Interviewer: The target is a DUF1937 family protein from Paracoccaceae.

Target sequence: PERVAKHAAGLVYVSAPYLEKVQIRGAWRFERSVGCSTEASRERLRLAACGVTTVCPAVDMAEMAHARAALHREDEAPDPLDAAYWRAWSNPLLSAARLIAVPAIPGWDSCALVWRDLRFALTYNLPVHVYGGLE

Starting minibinder: SHKTLMPKDLDWAADVAKKLEKRAKERLSGKKAGKAKKTTKKIQKVIKKLYKVTDEEEKIDLLNELFDLFNEILNLFQ

This is the structural model for those sequences.
């Protein structure tokens, strides 16, 4: 987190795993979604404590999925597992970012959406910082 | 543990490095061309390690090195 703070000159995009972690055999699971949101929010709090302003699509996706489930609006909201929808939805946030932070939350290295964010960084020469617990 | 850096993503990164090396040969000269050649060799070595790595701390270090090296070569064109 401290290294991110040293290099952050604006909005930091937190790339955290979601899709692969919140399903069992293709079925979305509420408790796993809460867990993913909690893990990502903990990392956002660590960054906020260092003065870093973040966006984190995994947290936003989880909260919308929770609202969808709580309101029984499955036909009025995107499927929480629709990767193409979430790629398109998050594009403006990714385009606004000055740095991509990848906390090493379990599953970070096997998540397709995390790798999509990393490919964007390579394409547009955007700084990337991957970190574990010791920054 | 698993091939979870998704080999297709590493293949893509290797292809980007090859394209940057070709661009460097076409557009850079002198010290910048030499540095670009050395940097792309380092990128290829890091990618080869990334295909094999299982230790999480080592994955983190290698990915940070990879992105730093890509930044280094892209800055040579500025």
């Amino acid at each position: 987190p401290e290294r991110v703070a040293k290099h952050a000159a604006g909005l930091v995009y937190v790339s955290a795993p979601y899709l692969e972690k919140v399903q069992i055999r293709g079925a979305w699971r509420f408790e796993r979604s809460v867990g993913c949101s909690t893990e990502a929010s903990r990392e956002r709090l660590r960054l906020a404590a260092c003065g870093v302003t973040t966006v984190c699509p995994a947290v936003d996706m989880a909260e919308m999925a929770h609202a969808r489930a709580a309101l029984h609006r499955e036909d009025e909201a995107p499927d929480p597992l629709d990767a193409a929808y979430w790629r398109a939805w998050s594009n403006p946030l990714l385009s606004a970012a000055r740095l991509i932070a990848v906390p090493a939350i379990p599953g970070w290295d096997s998540c397709a959406l995390v790798w999509r964010d990393l490919r964007f960084a390579l394409t547009y020469n955007l700084p990337v910082h991957v970190y574990g617990g010791l920054e | 543990s698993h091939k979870t850096l998704m080999p297709k993503d590493l293949d893509w990164a290797a292809d980007v490095a090859k394209k940057l090396e070709k661009r460097a040969k076409e557009r850079l000269s002198g010290k910048k061309a030499g540095k670009a050649k050395k940097t792309t060799k380092k990128i290829q070595k890091v990618i080869k390690k990334l295909y094999k790595v299982t230790d999480e701390e080592e994955k983190i270090d290698l990915l940070n090195e990879l992105f730093d090296l890509f930044n280094e070569i892209l800055n040579l064109f500025q």

Designer: The structures and all effects on binding come from prediction, so they are presumably reasonable guesses, but none is a measurement.

Interviewer: The first variant changes the binder's N to E at position 64 and F to W at position 67. What happens?

Designer: The calculation strongly disfavors it. Both sit in helix 3. N64 hydrogen-bonds to the backbone of target V130, whereas E64 reaches target R3 and G132 instead. The bulkier W67 keeps phenylalanine's hydrophobic partners and adds target V130, but the binder shifts. Either substitution could be responsible, and the starting design remains the reference.

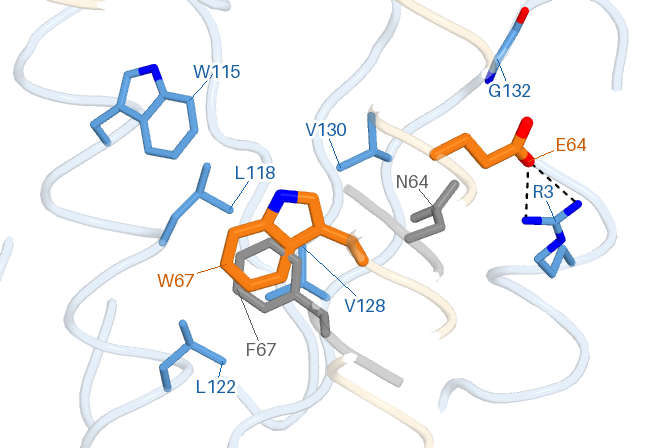
Positions 64 (N to E) and 67 (F to W) near target R3, L118, L122 and V130, with old side chains gray, new ones orange and target residues blue. These views use one predicted model apiece and draw its polar contacts as dashes; the text counts only contacts that most of the models share.

Interviewer: What about H to N at position 2 with D to N at position 9?

Designer: A large predicted loss, with no reliable placement of the binder. Its H2, in a loop, has no lasting target contact, but D9 in helix 1 lies against target W115 and forms a salt bridge with R119. Removing that charge is the likelier cause.

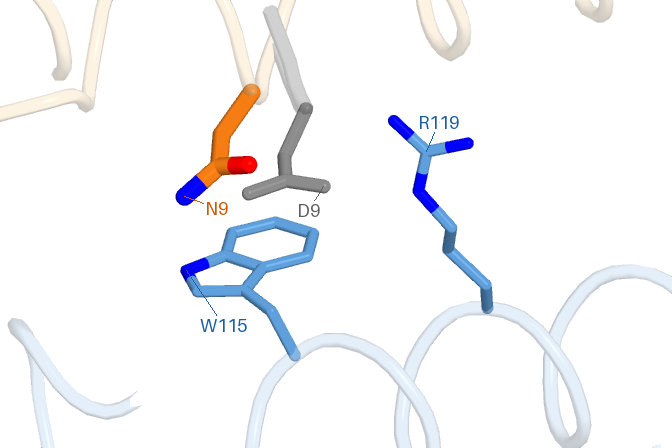
D to N at position 9, overlaid on the earlier pose, with target W115 and R119.

Interviewer: And D to E at position 9 with F to L at position 67?

Designer: Computed binding holds steady, so the reference stays. E9 preserves the salt bridge. The smaller L67 loses target L118 but still meets L122 and V128, suggesting some latitude among hydrophobic side chains.

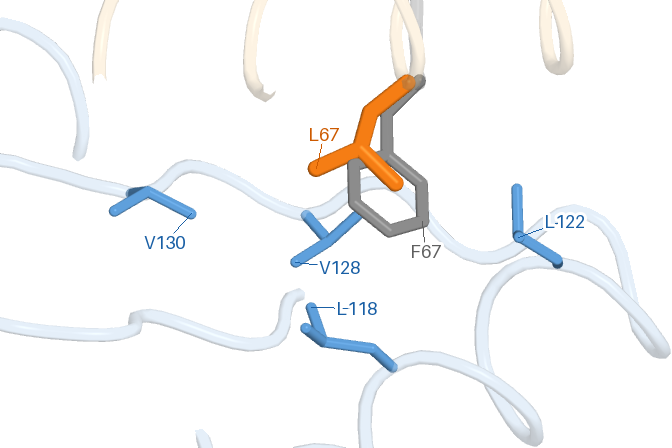
F to L at position 67, with target L118, L122 and V128.

Interviewer: H to I at position 2, plus F to Y at position 67?

Designer: No predicted change to speak of. I2 makes no lasting contact either. Y67 retains the ring's contacts and hydrogen-bonds to the backbone of target L118, without evident benefit.

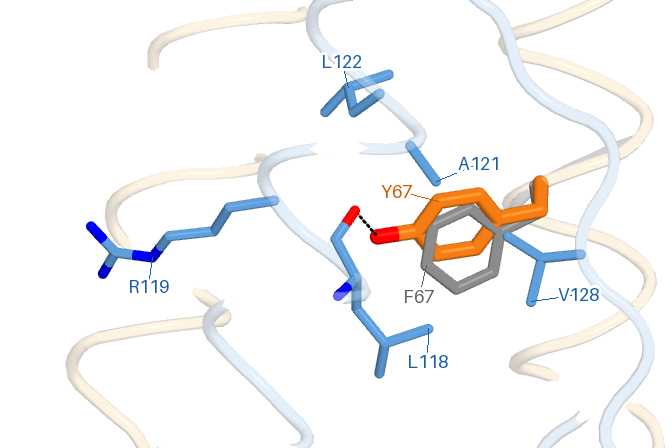
F to Y at position 67, with target L118, L122 and V128.

Interviewer: How does E to R at position 56 fare?

Designer: The calculation is indifferent. E56, in helix 3, only grazes target A104 and W108. Arginine hydrogen-bonds to the backbones of target A104 and G133 and forms a salt bridge with E135, yet these additions bring no advantage.

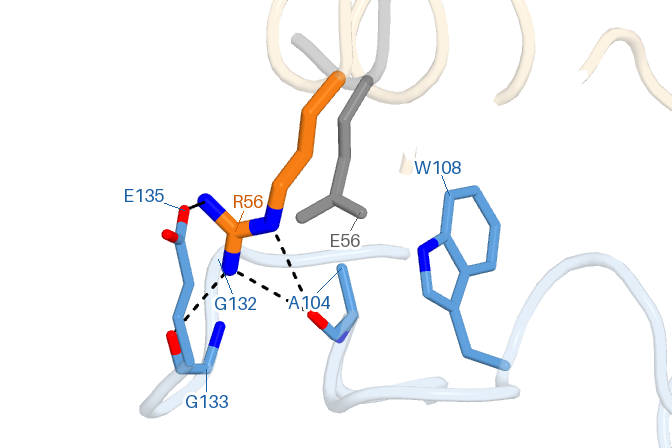
E to R at position 56, with target A104, G133 and E135.

Interviewer: L to D at position 74?

Designer: That is a predicted gain, and it becomes the reference. Leucine, late in helix 3, rests against target N125. Aspartate keeps that contact and adds a hydrogen bond, so a polar side chain plausibly suits this amide neighbor better.

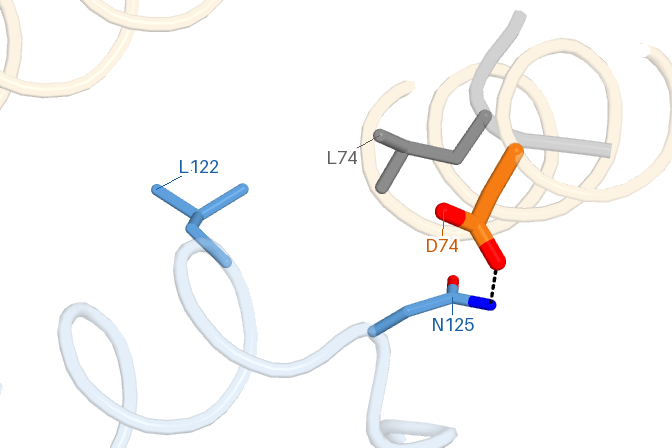
L to D at position 74, with target L122 and N125.

Interviewer: Next, A to S at position 13 and D to E at position 68.

Designer: Computed binding goes down sharply. Either residue at 13 just brushes target L122, while E68 loses the salt bridge that D68 makes with target R3. That may matter, though serine could also weaken helix 1.

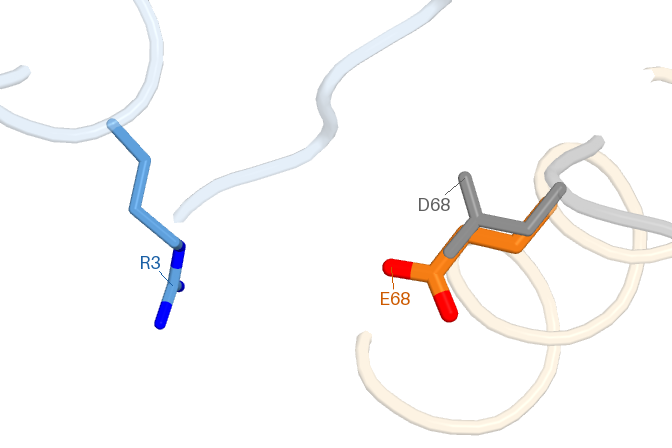
D to E at position 68, with target R3.

Interviewer: What does I to V at position 60 do?

Designer: It is disfavored by the calculation. I60 in helix 3 touches target W108, V130 and Y131. Valine, one carbon shorter, misses W108 and probably fills this hydrophobic patch less well. The binder's bonds from D68 and D74 also disappear.

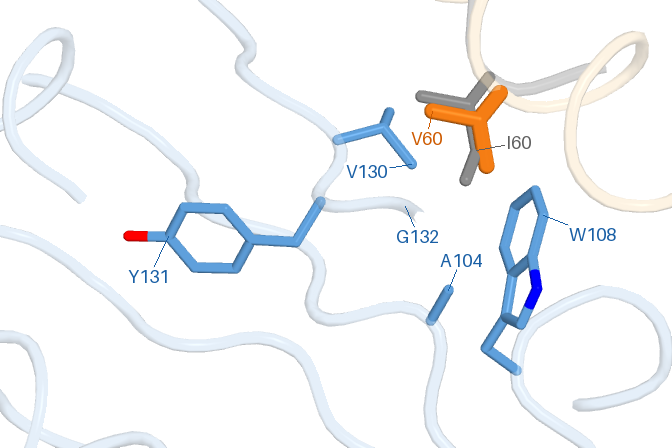
I to V at position 60, with target W108, V130 and Y131.

Interviewer: And D to E at position 74?

Designer: Predicted binding is essentially unchanged, and D74 stays. Glutamate touches target N125 without the hydrogen bond, so the earlier gain may owe more to polarity than to that particular bond.

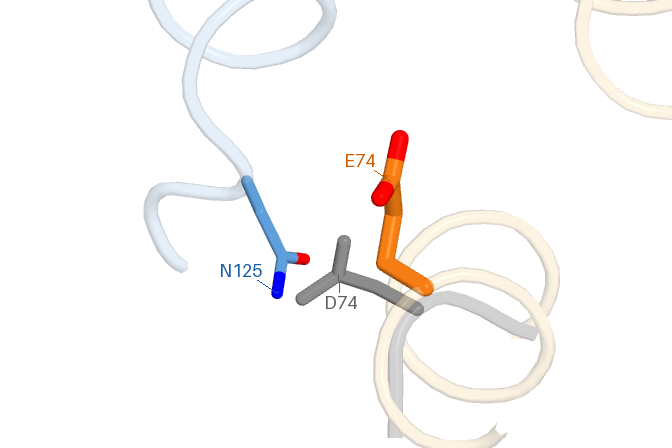
D to E at position 74, with target N125.

Interviewer: N to R at position 64?

Designer: A large predicted loss. Arginine gives up the hydrogen bond to the backbone of target V130, touches G132 instead, and the binder moves. Both longer replacements at 64 lose that bond and shift the pose, suggesting that the short amide holds helix 3 against the target's strand.

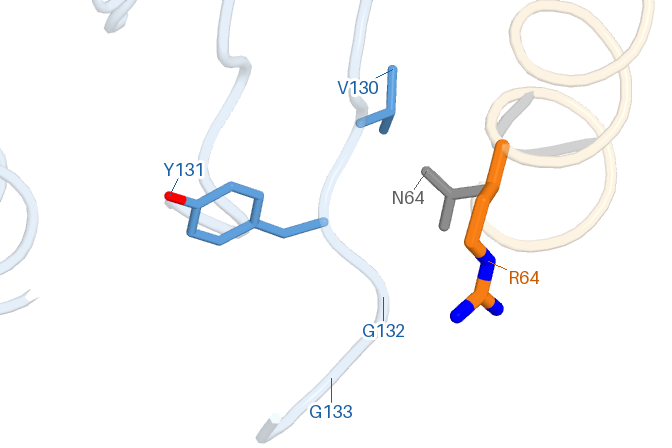
N to R at position 64, the old binder overlaid on the new pose, with target V130 and G132.

Interviewer: What about V to Y at position 16 with E to R at position 56?

Designer: The calculation favors the pair, which becomes the reference. V16 in helix 1 hardly reaches target L122, while the larger tyrosine lies against both L122 and T123. R56 trades a hydrogen bond to target W108 for links to A104, G133 and E135. Since arginine alone made no difference earlier, tyrosine is the likelier contributor.

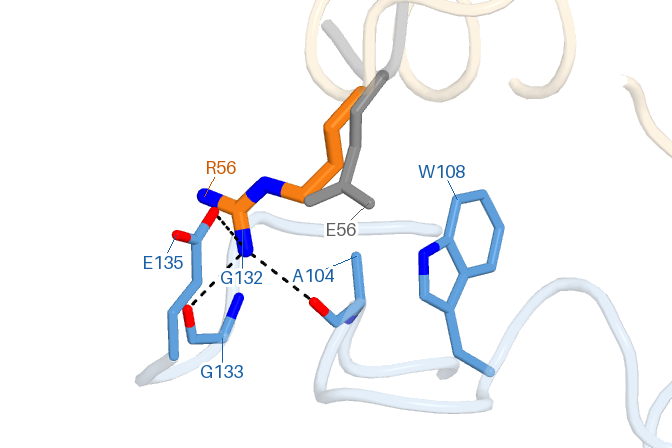
E to R at position 56, with target A104, W108, G133 and E135.

Interviewer: D to G at position 9, together with W to F at position 12?

Designer: Computed binding goes down. F12 in helix 1 keeps tryptophan's contacts with target R119 and L122, but G9 loses the salt bridge and most contact with target W115. Glycine also tends to destabilize helices, although the smaller ring may share the blame.

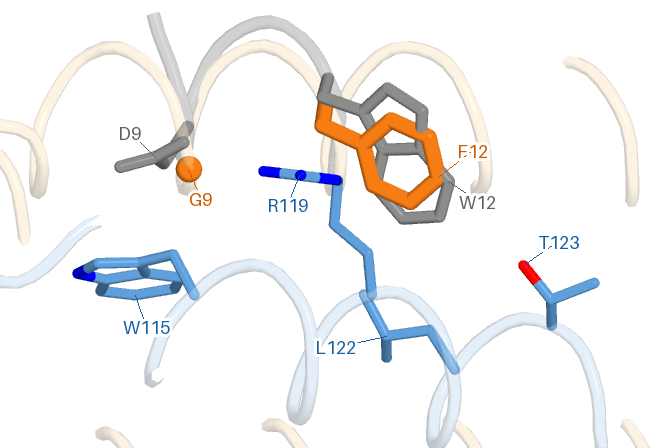
D to G at position 9 and W to F at position 12, with target W115, R119 and L122.

Interviewer: W to L at position 12 and N to L at position 71?

Designer: This variant is heavily disfavored by the calculation. L12 still touches target R119 but no longer L122. In helix 3, L71 replaces a hydrogen bond to target N125 with nonpolar contact at N125 and P127. Both helices lose something, and their effects cannot be separated.

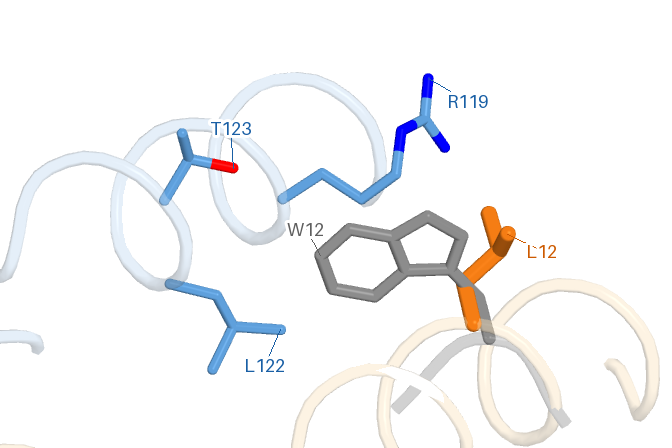
W to L at position 12, with target R119 and L122.

Interviewer: Then D to E at position 9 with I to L at position 73.

Designer: Computed binding goes up, and both substitutions enter the reference. E9 meets target W115 and R119 as aspartate did, and neither residue at 73 has a lasting target contact. The contacts offer no clear explanation.

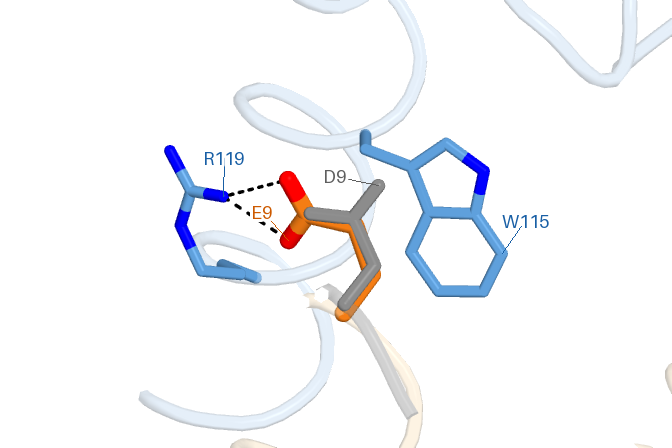
D to E at position 9, with target W115 and R119.

Interviewer: K to L at position 59?

Designer: Neither a predicted gain nor a loss. K59 in helix 3 lies against target W108 and forms a salt bridge with D109. Leucine does neither, so these contacts look dispensable, though new ones from binder H2 to target E20 and S110 may compensate. K59 stays.

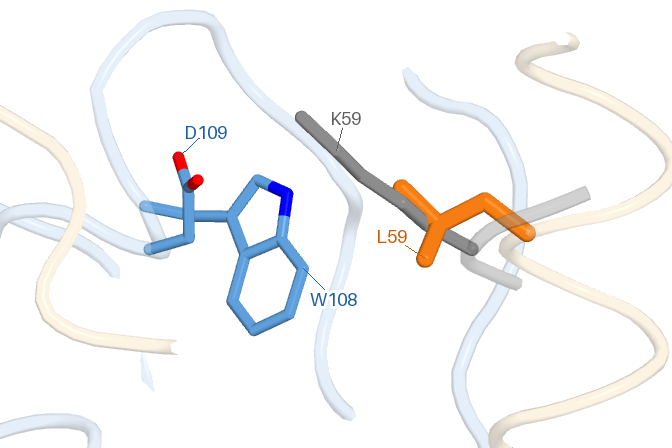
K to L at position 59, with target W108 and D109.

Interviewer: How about R to D at position 56 and F to R at position 67?

Designer: A predicted loss. D56 drops arginine's contacts and puts a negative charge near target D109. R67 hydrogen-bonds to the backbone of target V128, but loses L118 and brings charge into a hydrophobic patch. Either mismatch could be costly.

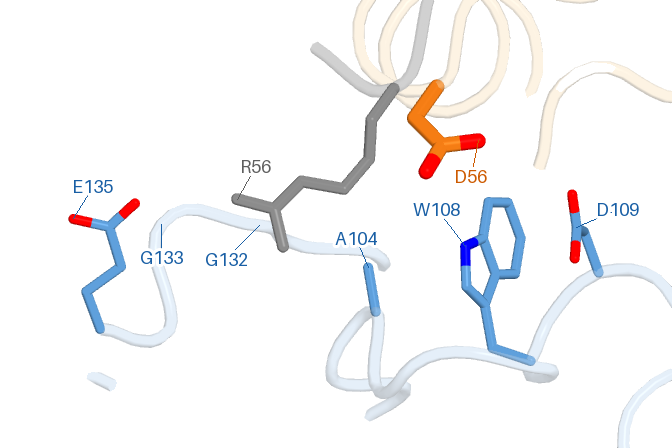
R to D at position 56, with target A104, D109 and E135.

Interviewer: And R to E at position 56?

Designer: Computed binding stays level. Glutamate exchanges arginine's network for a hydrogen bond to target W108, and binder I60 regains contact with that tryptophan. The two arrangements seem interchangeable, and R56 is kept.

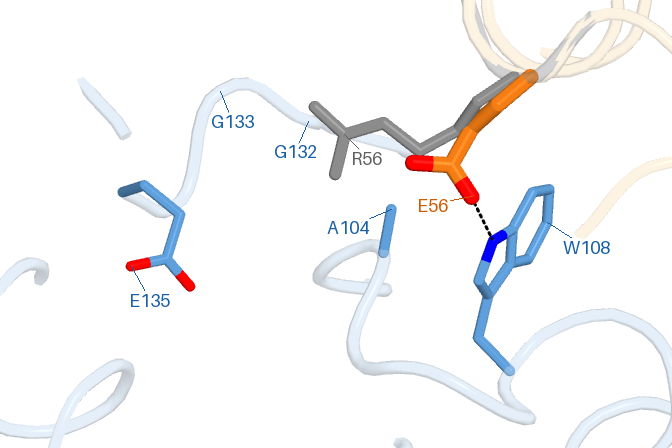
R to E at position 56, with target W108, G133 and E135.

Interviewer: R to E at position 56 along with D to Q at position 74?

Designer: The calculation shows no real preference, leaving the reference as it is. E56 again bonds to target W108. Q74 stays against target N125 and hydrogen-bonds to the backbone of L122, so position 74 apparently needs no charge.

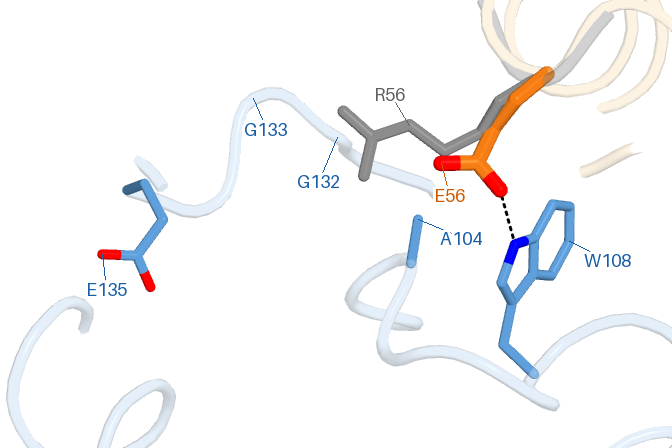
R to E at position 56, with target A104, W108 and E135.

Interviewer: I to N at position 60 and F to E at position 67?

Designer: Computed binding falls steeply, and the binder's position becomes uncertain. In the reference, I60 covers target A104, V130 and Y131, and F67 covers L118, L122 and V128. Making both polar probably removes much of the hydrophobic grip of helix 3.

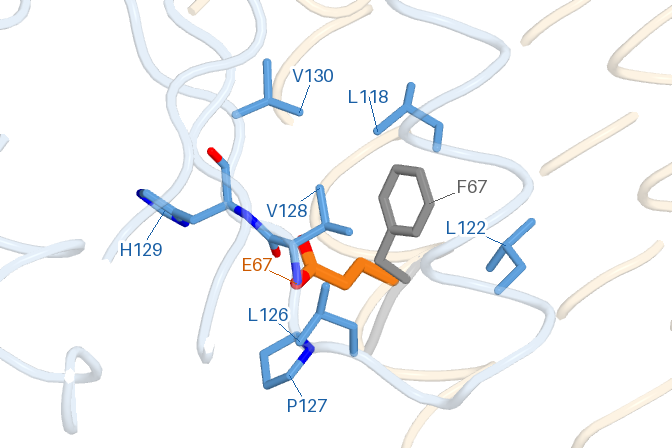
F to E at position 67, overlaid on the earlier pose, with target L118, L122 and V128.

Interviewer: Which design is best overall?

Designer: The reference carrying E9, Y16, R56, L73 and D74. Its predicted gain over the start is large, and its interface is modelled with confidence.

Final sequence: SHKTLMPKELDWAADYAKKLEKRAKERLSGKKAGKAKKTTKKIQKVIKKLYKVTDREEKIDLLNELFDLFNELDNLFQ

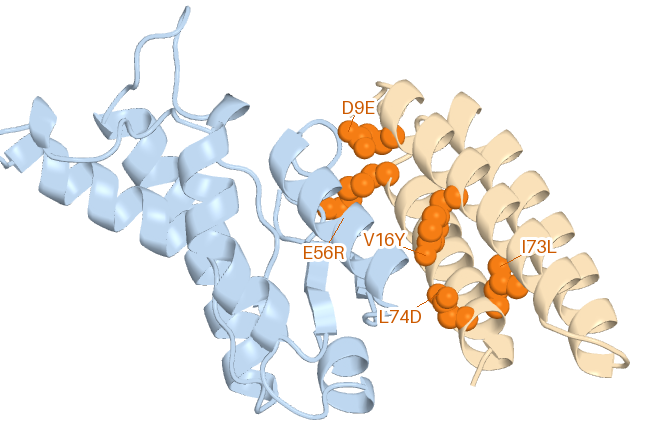
The final complex, target pale blue and binder pale orange, with side chains that differ from the start as orange spheres.

Interviewer: What does this target want from a binder?

Designer: The predictions favor hydrophobic coverage with a few well-placed polar groups. In helix 3, that means isoleucine at 60 against target V130 and Y131, and phenylalanine at 67 against target L122 and V128, where leucine or tyrosine also appears tolerable. The short amide of N64 bonds to the target's V130 backbone, while N71 and a polar residue at 74 face target N125.

In helix 1, they favor an acid at 9 for target R119, and aromatic rings at 12 and 16 around target L122, although those preferences come from paired substitutions. Positions 56 and 59 look more forgiving, and extra hydrogen bonds or salt bridges do not guarantee a predicted gain.

The calculation argues against long charged side chains at 64 and a smaller one at 60. Less directly, it warns against removing the acid at 9, putting charge at 67, or changing D68 and N71.